# Designing a minibinder against TBC1D23

This site on TBC1D23, from Flustrina, asks a binder to do several kinds of chemistry at once. It offers a strand edge with backbone groups available for hydrogen bonding, hydrophobic side chains beside a helix, and many positively charged lysines and arginines. All structures and binding outcomes here come from computational prediction, and none has been measured experimentally.

Target sequence, possibly a single domain: MDKSKRRQLYTRDSTAQLMALGSSGMTDERSEIGTVMLLKDISESKSTRFHCDCEHVKDSEQLIPSYLVVTDKYLYVLRMTEQENRYIVKLRRQISTIMKITKKARAPDVIKIEYGSRDQTDTHITDTDKFRIPKKADTFIHVLKSIRSSPSPPRSST

Starting binder, 87 residues: MKLKKDSTYTMSINALRNKDGLYKIKIELVNDNGDKYILDIDIPPKDYSPDELNLDEGDSIIYFGISAEEVLKVVEKILDEYEKKLQ

The predicted pose of the binder on its target:
Amino acid sequence: MDKSKRRQLYTRDSTAQLMALGSSGMTDERSEIGTVMLLKDISESKSTRFHCDCEHVKDSEQLIPSYLVVTDKYLYVLRMTEQENRYIVKLRRQISTIMKITKKARAPDVIKIEYGSRDQTDTHITDTDKFRIPKKADTFIHVLKSIRSSPSPPRSST
Amino acid sequence: MKLKKDSTYTMSINALRNKDGLYKIKIELVNDNGDKYILDIDIPPKDYSPDELNLDEGDSIIYFGISAEEVLKVVEKILDEYEKKLQ
């Protein structure tokens, strides 16, 4: 099943690169950050594995109301807009770069995720996120673990 | 249980309490072929945790894509810390 038109303001085809032209020499960082996602499109997409309200915990311990979306490849952190059920993409993380997930018993709703890469001798952490996810933290972890630990990318069942 | 040198693992560590009041560290390893291994370490009830892992009852840690050598280092740290406390 295809994603909704709104979730893909830039299609999966080459058209998305053409529409992103603001200057020559575009990079991958400009793919989806700042685009709009509609809750309807998130809910109806076959690639969506999990979505929920959360609070994004900043380094200052400030709690920012946010929306999480997990797809086959990405974890999206979305910000609410003034319009109901309409979100702006603030962060996109590649699930394949998740190196470590931590949950502490003192704060069982809070999940820490460390992202990075591994070379032959070391693990290099490039980013860290903390999320507060009431009631659904264990489900969120389970979904991420399932995607991250898959032995090979699933193909369509055809 | 046999760790393969060329494999990578997802290592899940959970700190639990068993029926007898003993503190348990349950370690699940899944290799890139989906083979699963479980290691249980029973510890008398104590408030201590290893500094690096800092595991209390109810804590959970998952490492992704780590080598057999990294798995062994983590397991050794757990065993060394809790073995000292058992002595």

The binder's fourth strand pairs with the target strand from Met99 to Lys103, and binder Phe64 lies between that strand and the target helix. Binder Thr10, Ser12 and Glu28 make polar contacts with the same helix.

## The two ends of the pairing strand

G58A, in the loop leading into the fourth strand, is predicted to bind better. Like glycine, alanine only grazes the target, but its neighbors shift. Binder Glu57 and Asp59 gain backbone hydrogen bonds to target Ala105 and Lys103, respectively, while Asp59 gives up its salt bridge to Lys104 and its bond to Ala105. The less flexible alanine may favor a loop shape that extends the pairing. This becomes the best design so far.

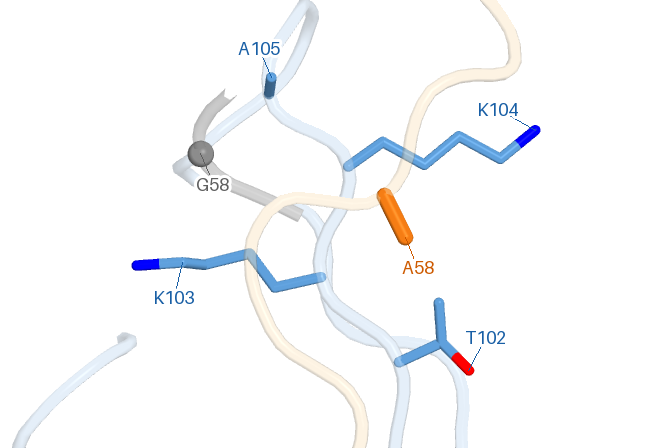
G58A near target Thr102 to Ala105, with the old binder laid onto the new pose, the old side chain gray, the new one orange and target residues blue. The close-ups each come from a single predicted structure, whose polar contacts are dashed; the text counts only contacts that most of the models share.

With G65L, toward the strand's other end, predicted binding is far worse. The backbone of Gly65 hydrogen-bonds to target Arg118, whereas the leucine variant cannot be placed reliably. There may be no room for a bulky side chain here.

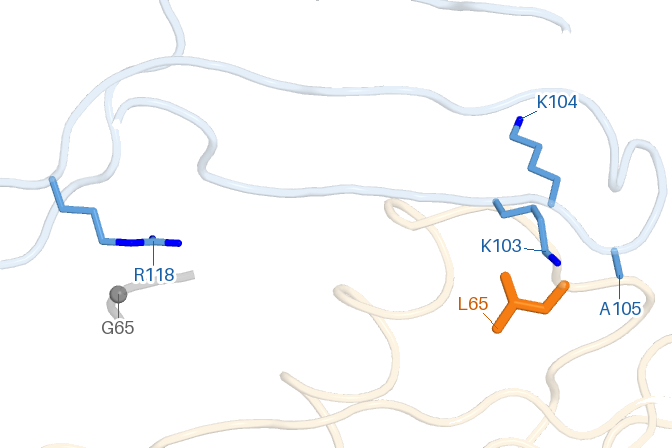
G65L laid onto the earlier design's pose, with target Arg118 and Lys103 to Ala105.

Combining L55Y and A58G in the loop, I66E in the strand and E70N in the first helix leaves predicted binding about the same. Position 55 stays clear of the target, and restoring Gly58 brings back the original loop contacts. Glu66 replaces isoleucine's packing against target Arg118 with a salt bridge, as position 70 loses its own. These effects may offset one another, and the changes are not kept.

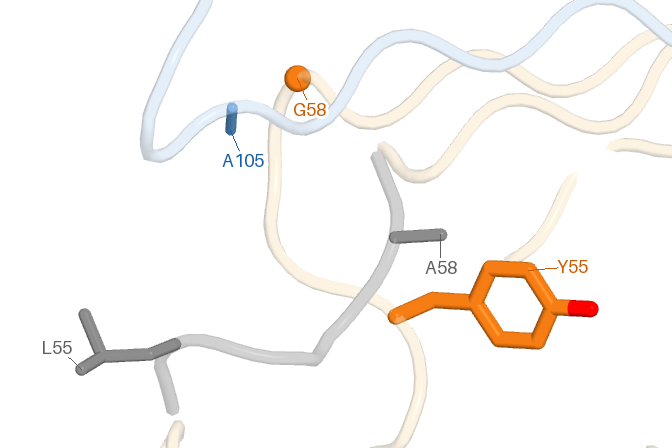
A58G and L55Y near target Ala105, with the old binder laid onto the new pose.

## Around target Lys103 and Ala105

The loop change E57H is predicted to bind about as well as the best design so far. Histidine keeps glutamate's backbone hydrogen bond to target Ala105, a contact that needs no particular side chain. Glu57 stays.

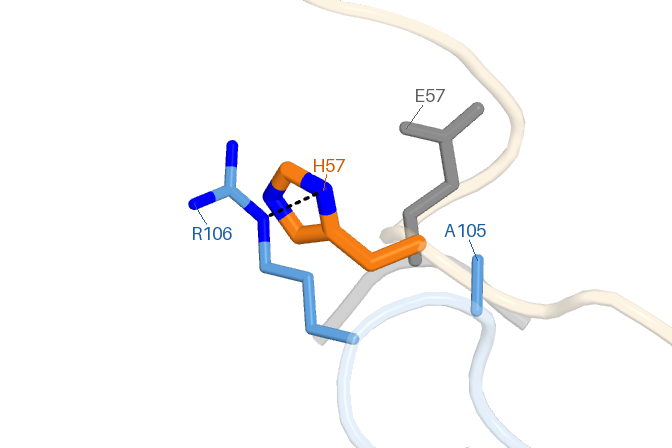
E57H beside target Ala105 and Arg106.

R17M, in the first strand, also makes little predicted difference. Both side chains only brush target Ala105, so this position seems peripheral, although some loop contacts rearrange. Arg17 is retained.

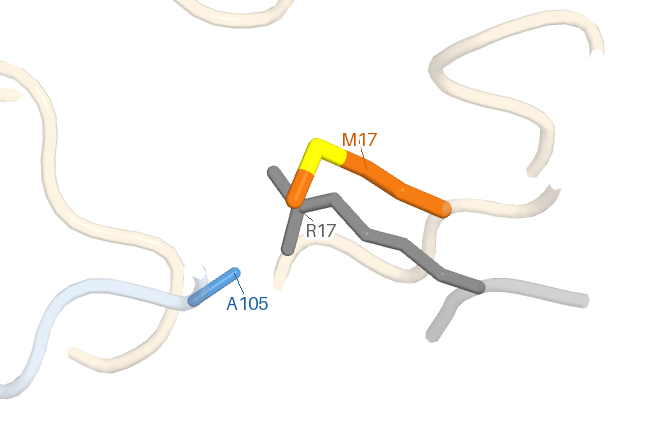
R17M beside target Ala105.

A design joining the loop changes S49K, L53D and D56E with the strand change S60V is predicted to bind better. The three loop positions have no consistent target contact before or after. Val60 keeps serine's backbone bond to target Lys103 and adds side-chain packing against it. Binder Glu57 now forms a salt bridge with Lys103 and rests against Ala105 and Pro108, although the backbone bonds gained with Ala58 disappear.

Valine suits strands and can cover the hydrocarbon part of a lysine, but no single change can be credited. All four join Ala58 in the best design so far.

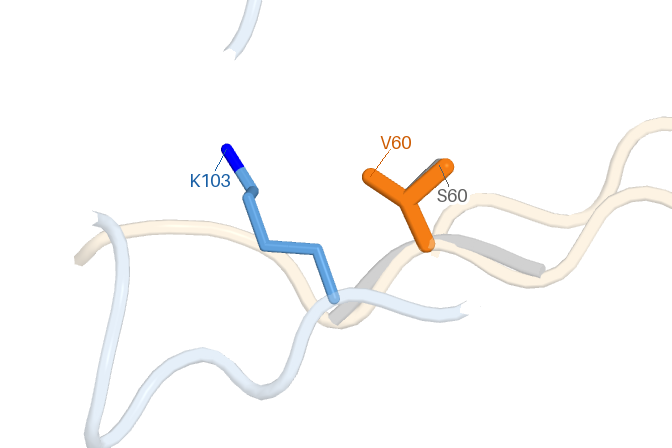
S60V against target Lys103.

## Along the strand and its flanks

E28D in the second strand, together with D59L, V60F and Y63D in the fourth, is predicted to bind far worse. The shorter Asp28 loses the salt bridge to target Lys145. Leu59 leans on Lys104 instead of hydrogen-bonding to Ala105, Phe60 shifts its packing from Lys103 to Ile141, and binder Glu57 loses its salt bridge. Asp63 gains salt bridges to target Lys100 and Arg118, so new charge pairs alone do not ensure a better design.

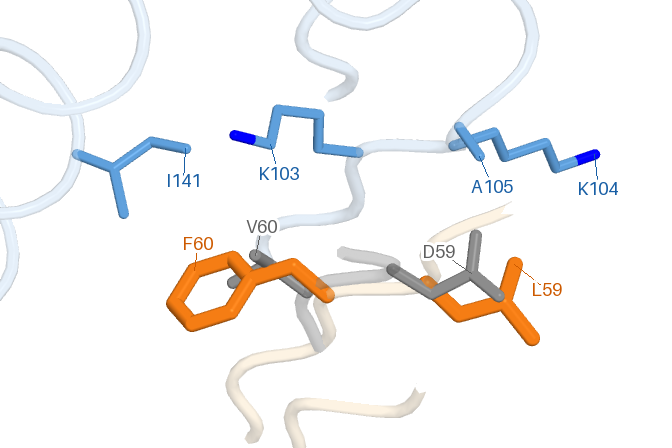
V60F and D59L with target Lys103, Lys104, Ala105 and Ile141.

F64I, in the pairing strand, gives far worse predicted binding by itself. Phenylalanine nestles among target Ile98, Met99, Ile101, Lys145 and Arg148. Isoleucine preserves the backbone hydrogen bonds but packs only against Arg148. Its shorter, branched side chain probably cannot fill the space that the ring occupies.

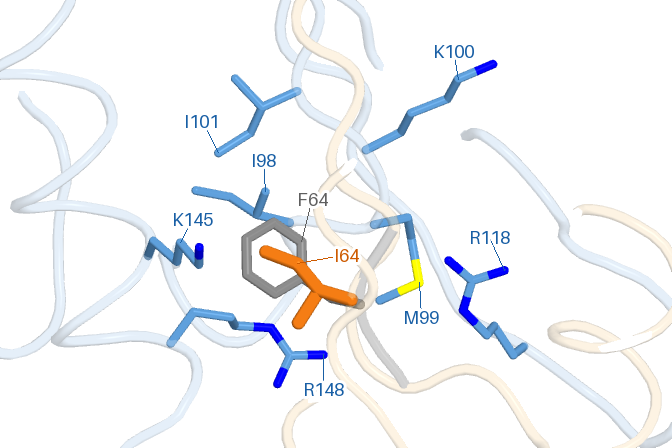
F64I among target Ile98 to Ile101, Arg118, Lys145 and Arg148.

Predicted binding is essentially unchanged by the loop change N54S, which is not kept. Asn54 bonds to target Lys104 in the starting design, but in the best design so far it has no lasting target contact, and serine makes none either.

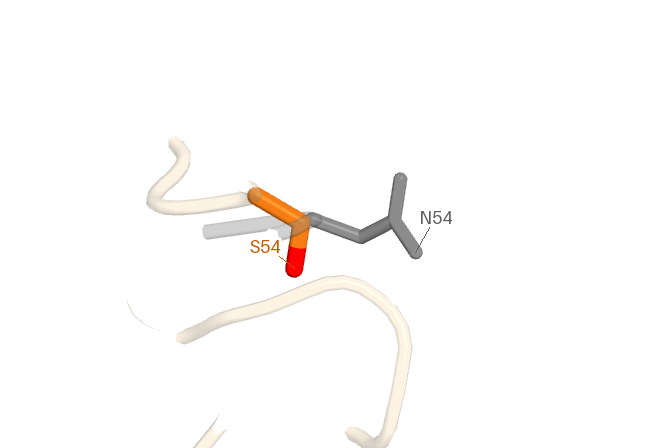
N54S, with no target residue close enough to be drawn.

Together, E28K, E57S, Y63R and F64L are predicted to bind far worse. Positions 28 and 57 lose their salt bridges to target Lys145 and Lys103. Arg63 puts a positive charge beside Lys100, where tyrosine packed, and Leu64 loses touch with Lys145. Replacing acids and adding bases plausibly suits this positive surface poorly, though the smaller residue at 64 may also contribute.

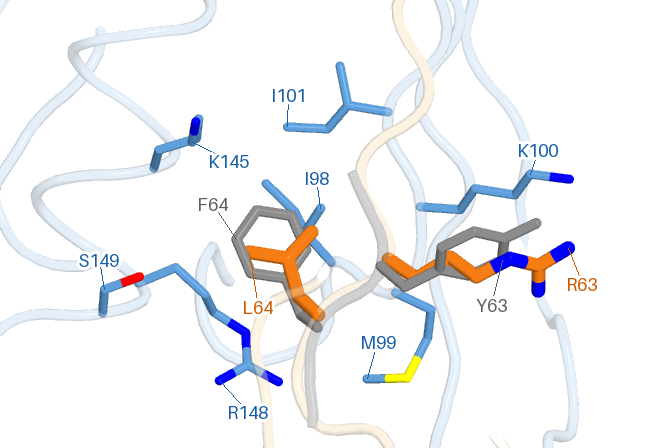
F64L and Y63R with target Ile98 to Ile101, Lys145, Arg148 and Ser149.

For D59R, at the start of the pairing strand, the prediction is worse binding. Aspartate hydrogen-bonds to the backbone of target Ala105, while arginine only skims Lys103 and Ala105. Binder Ala58 picks up a backbone bond to Ala105, but Glu57 loses its salt bridge and packing. Reversing the charge near target lysines may displace the loop.

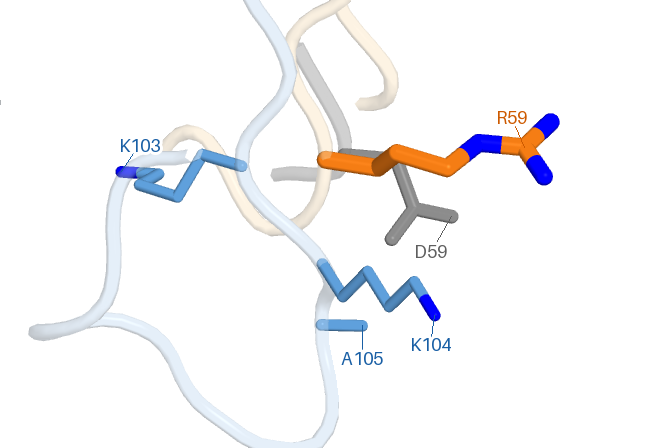
D59R near target Lys103, Lys104 and Ala105.

Y63L is predicted to bind about equally well. Leucine takes over tyrosine's packing against target Lys100, suggesting that a ring is unnecessary here. Binder Thr10 and Ile61 lose their contacts with Ser149 and Lys100 at no evident cost. Tyr63 stays.

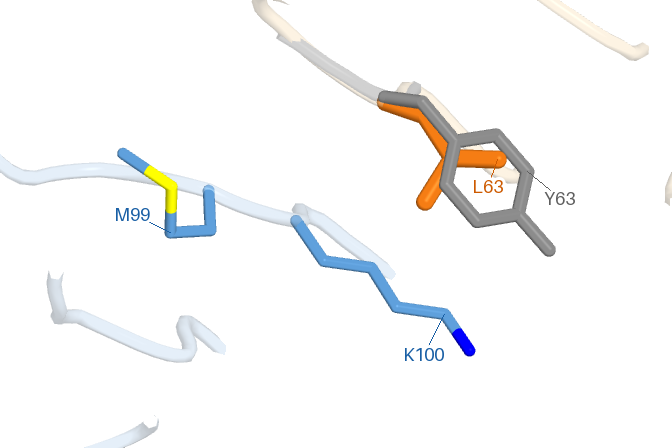
Y63L beside target Met99 and Lys100.

On its own, F64L is predicted to bind worse. Leucine keeps the backbone bonds and the packing against target Ile98, Met99, Ile101 and Arg148, but misses Lys145. It preserves more of phenylalanine's contacts than isoleucine does, which may explain the smaller penalty. The larger drop in the earlier Leu64 combination therefore probably involves its other changes.

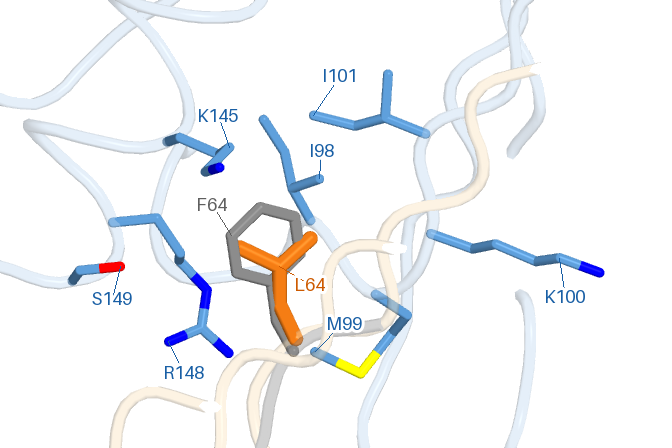
F64L among target Ile98 to Ile101, Lys145, Arg148 and Ser149.

A design with E28Q, A58S, D59S and Y63W is predicted to bind far worse. Neutral Gln28 keeps only a faint contact with target Lys145. Ser58 gains a backbone bond to Ala105, Ser59 trades its bond there for packing against Lys104, and Trp63 lies against Lys100 as tyrosine did. Binder Glu57 again loses its salt bridge. Weaker charge complementarity is a plausible cause, but the changes cannot be separated.

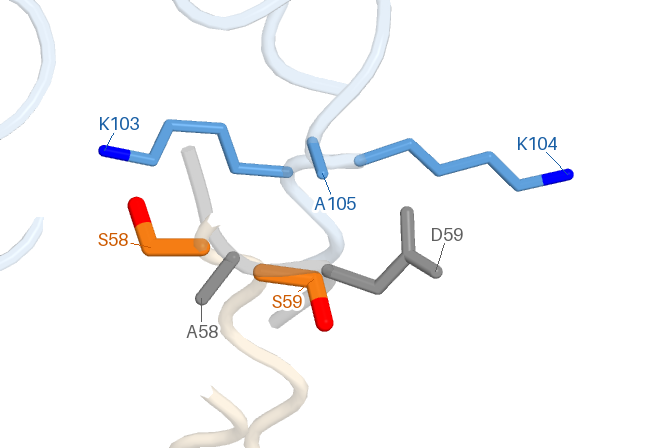
D59S and A58S near target Lys103, Lys104 and Ala105.

Predicted binding is far worse when E57M, D59V, V60S and F64Y are combined. The changes remove the acids that engage target Lys103 and Ala105, take away valine's packing, and add a hydroxyl to the ring at the hydrophobic patch. The binder's position becomes too uncertain to describe new contacts or identify a cause.

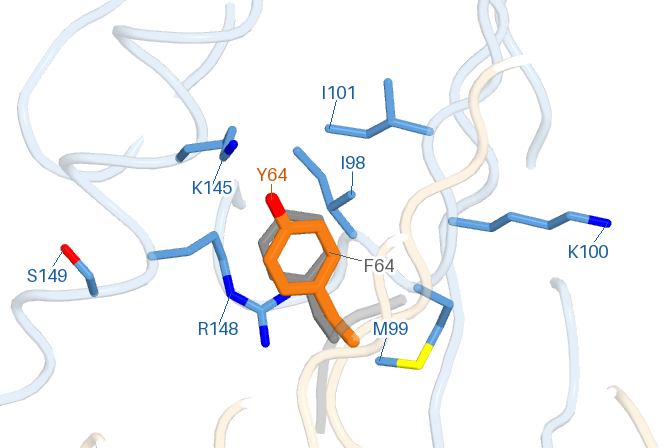
F64Y with target Ile98 to Ile101, Lys145, Arg148 and Ser149.

## The binder's helix and the interface rim

L79F, in the first helix, has no clear effect on predicted binding and is not kept. Neither side chain makes sustained contact with the target.

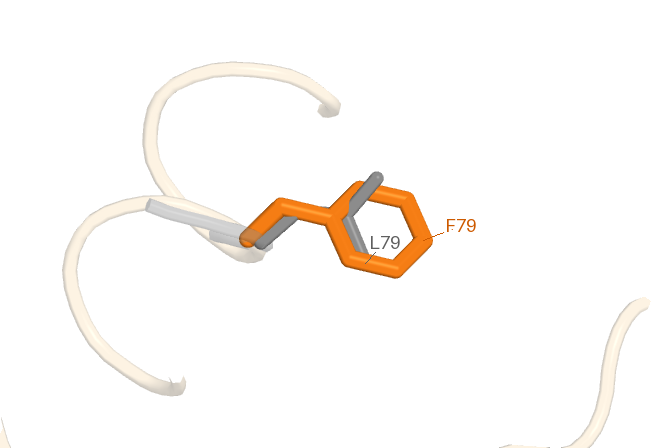
L79F, with no target residue near enough to be drawn.

S12T in the first strand and K46E in a loop, combined with G65L and E70N, are predicted to bind far worse. Beforehand, Ser12 bonds to target Lys145, Lys46 is off the interface, and Gly65 and Glu70 engage Arg118. No dependable placement emerges for the variant. G65L alone has the same effect, so little can be learned about the other changes.

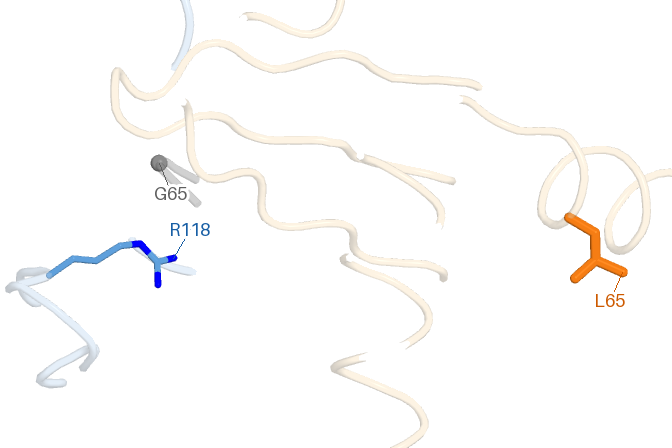
G65L laid onto the earlier design's pose beside target Arg118.

The loop change E57P is predicted to bind far worse, leaving the binder's position unresolved. Proline cannot form glutamate's salt bridge to target Lys103, lacks a backbone NH and restricts the loop's shape. Since histidine is tolerated here in an earlier design, the backbone constraint may matter more than the lost charge.

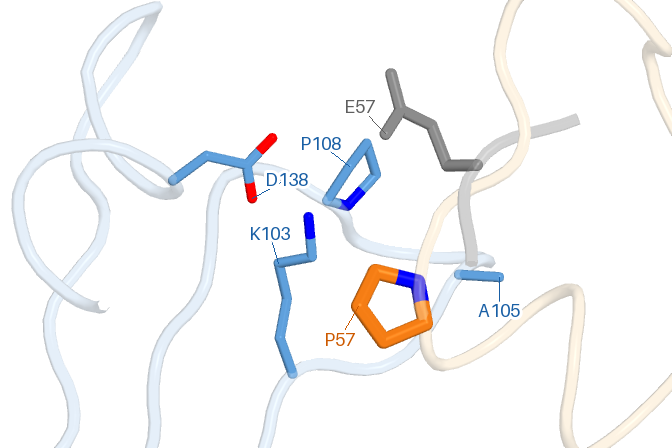
E57P laid onto the earlier design's pose, with target Lys103, Ala105, Pro108 and Asp138.

## What the target wants from a binder

The best design overall carries S49K, L53D, D56E, G58A and S60V. It is predicted to bind better than the starting design, with a confidently modelled interface.

Final sequence: MKLKKDSTYTMSINALRNKDGLYKIKIELVNDNGDKYILDIDIPPKDYKPDEDNLEEADVIIYFGISAEEVLKVVEKILDEYEKKLQ

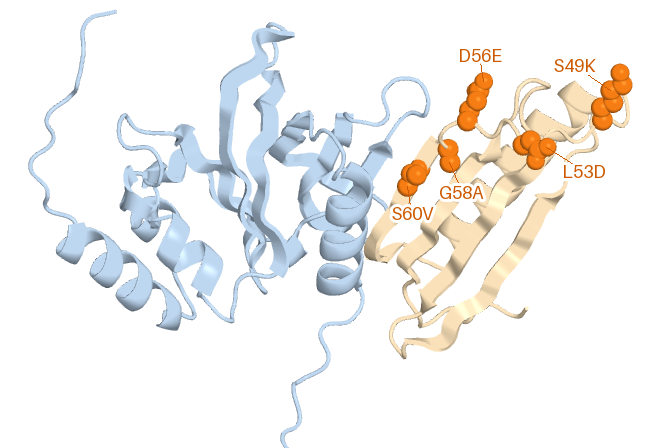
The final complex, with the target pale blue, the binder pale orange and side chains that differ from the start as orange spheres.

The predictions favor a binder strand that pairs with target Met99, Ile101 and Lys103 through binder positions 64, 62 and 60. They prefer phenylalanine at 64, spanning the patch between the target's strand and helix, and glycine beside it at 65. Tyrosine or leucine serves at 63 against target Lys100. Alanine is favored over glycine at 58, while the support for valine at 60 comes only from combined changes.

Around this core, the favored design places binder Glu28, Glu57 and Glu70 opposite target Lys145, Lys103 and Arg118, with Asp59 bonding to the backbone of Ala105. The benefit of each salt bridge is not established individually. The predictions argue against smaller aliphatic side chains at binder position 64, leucine at 65, proline at 57 and arginine at 59, and against removing several interface acids at once.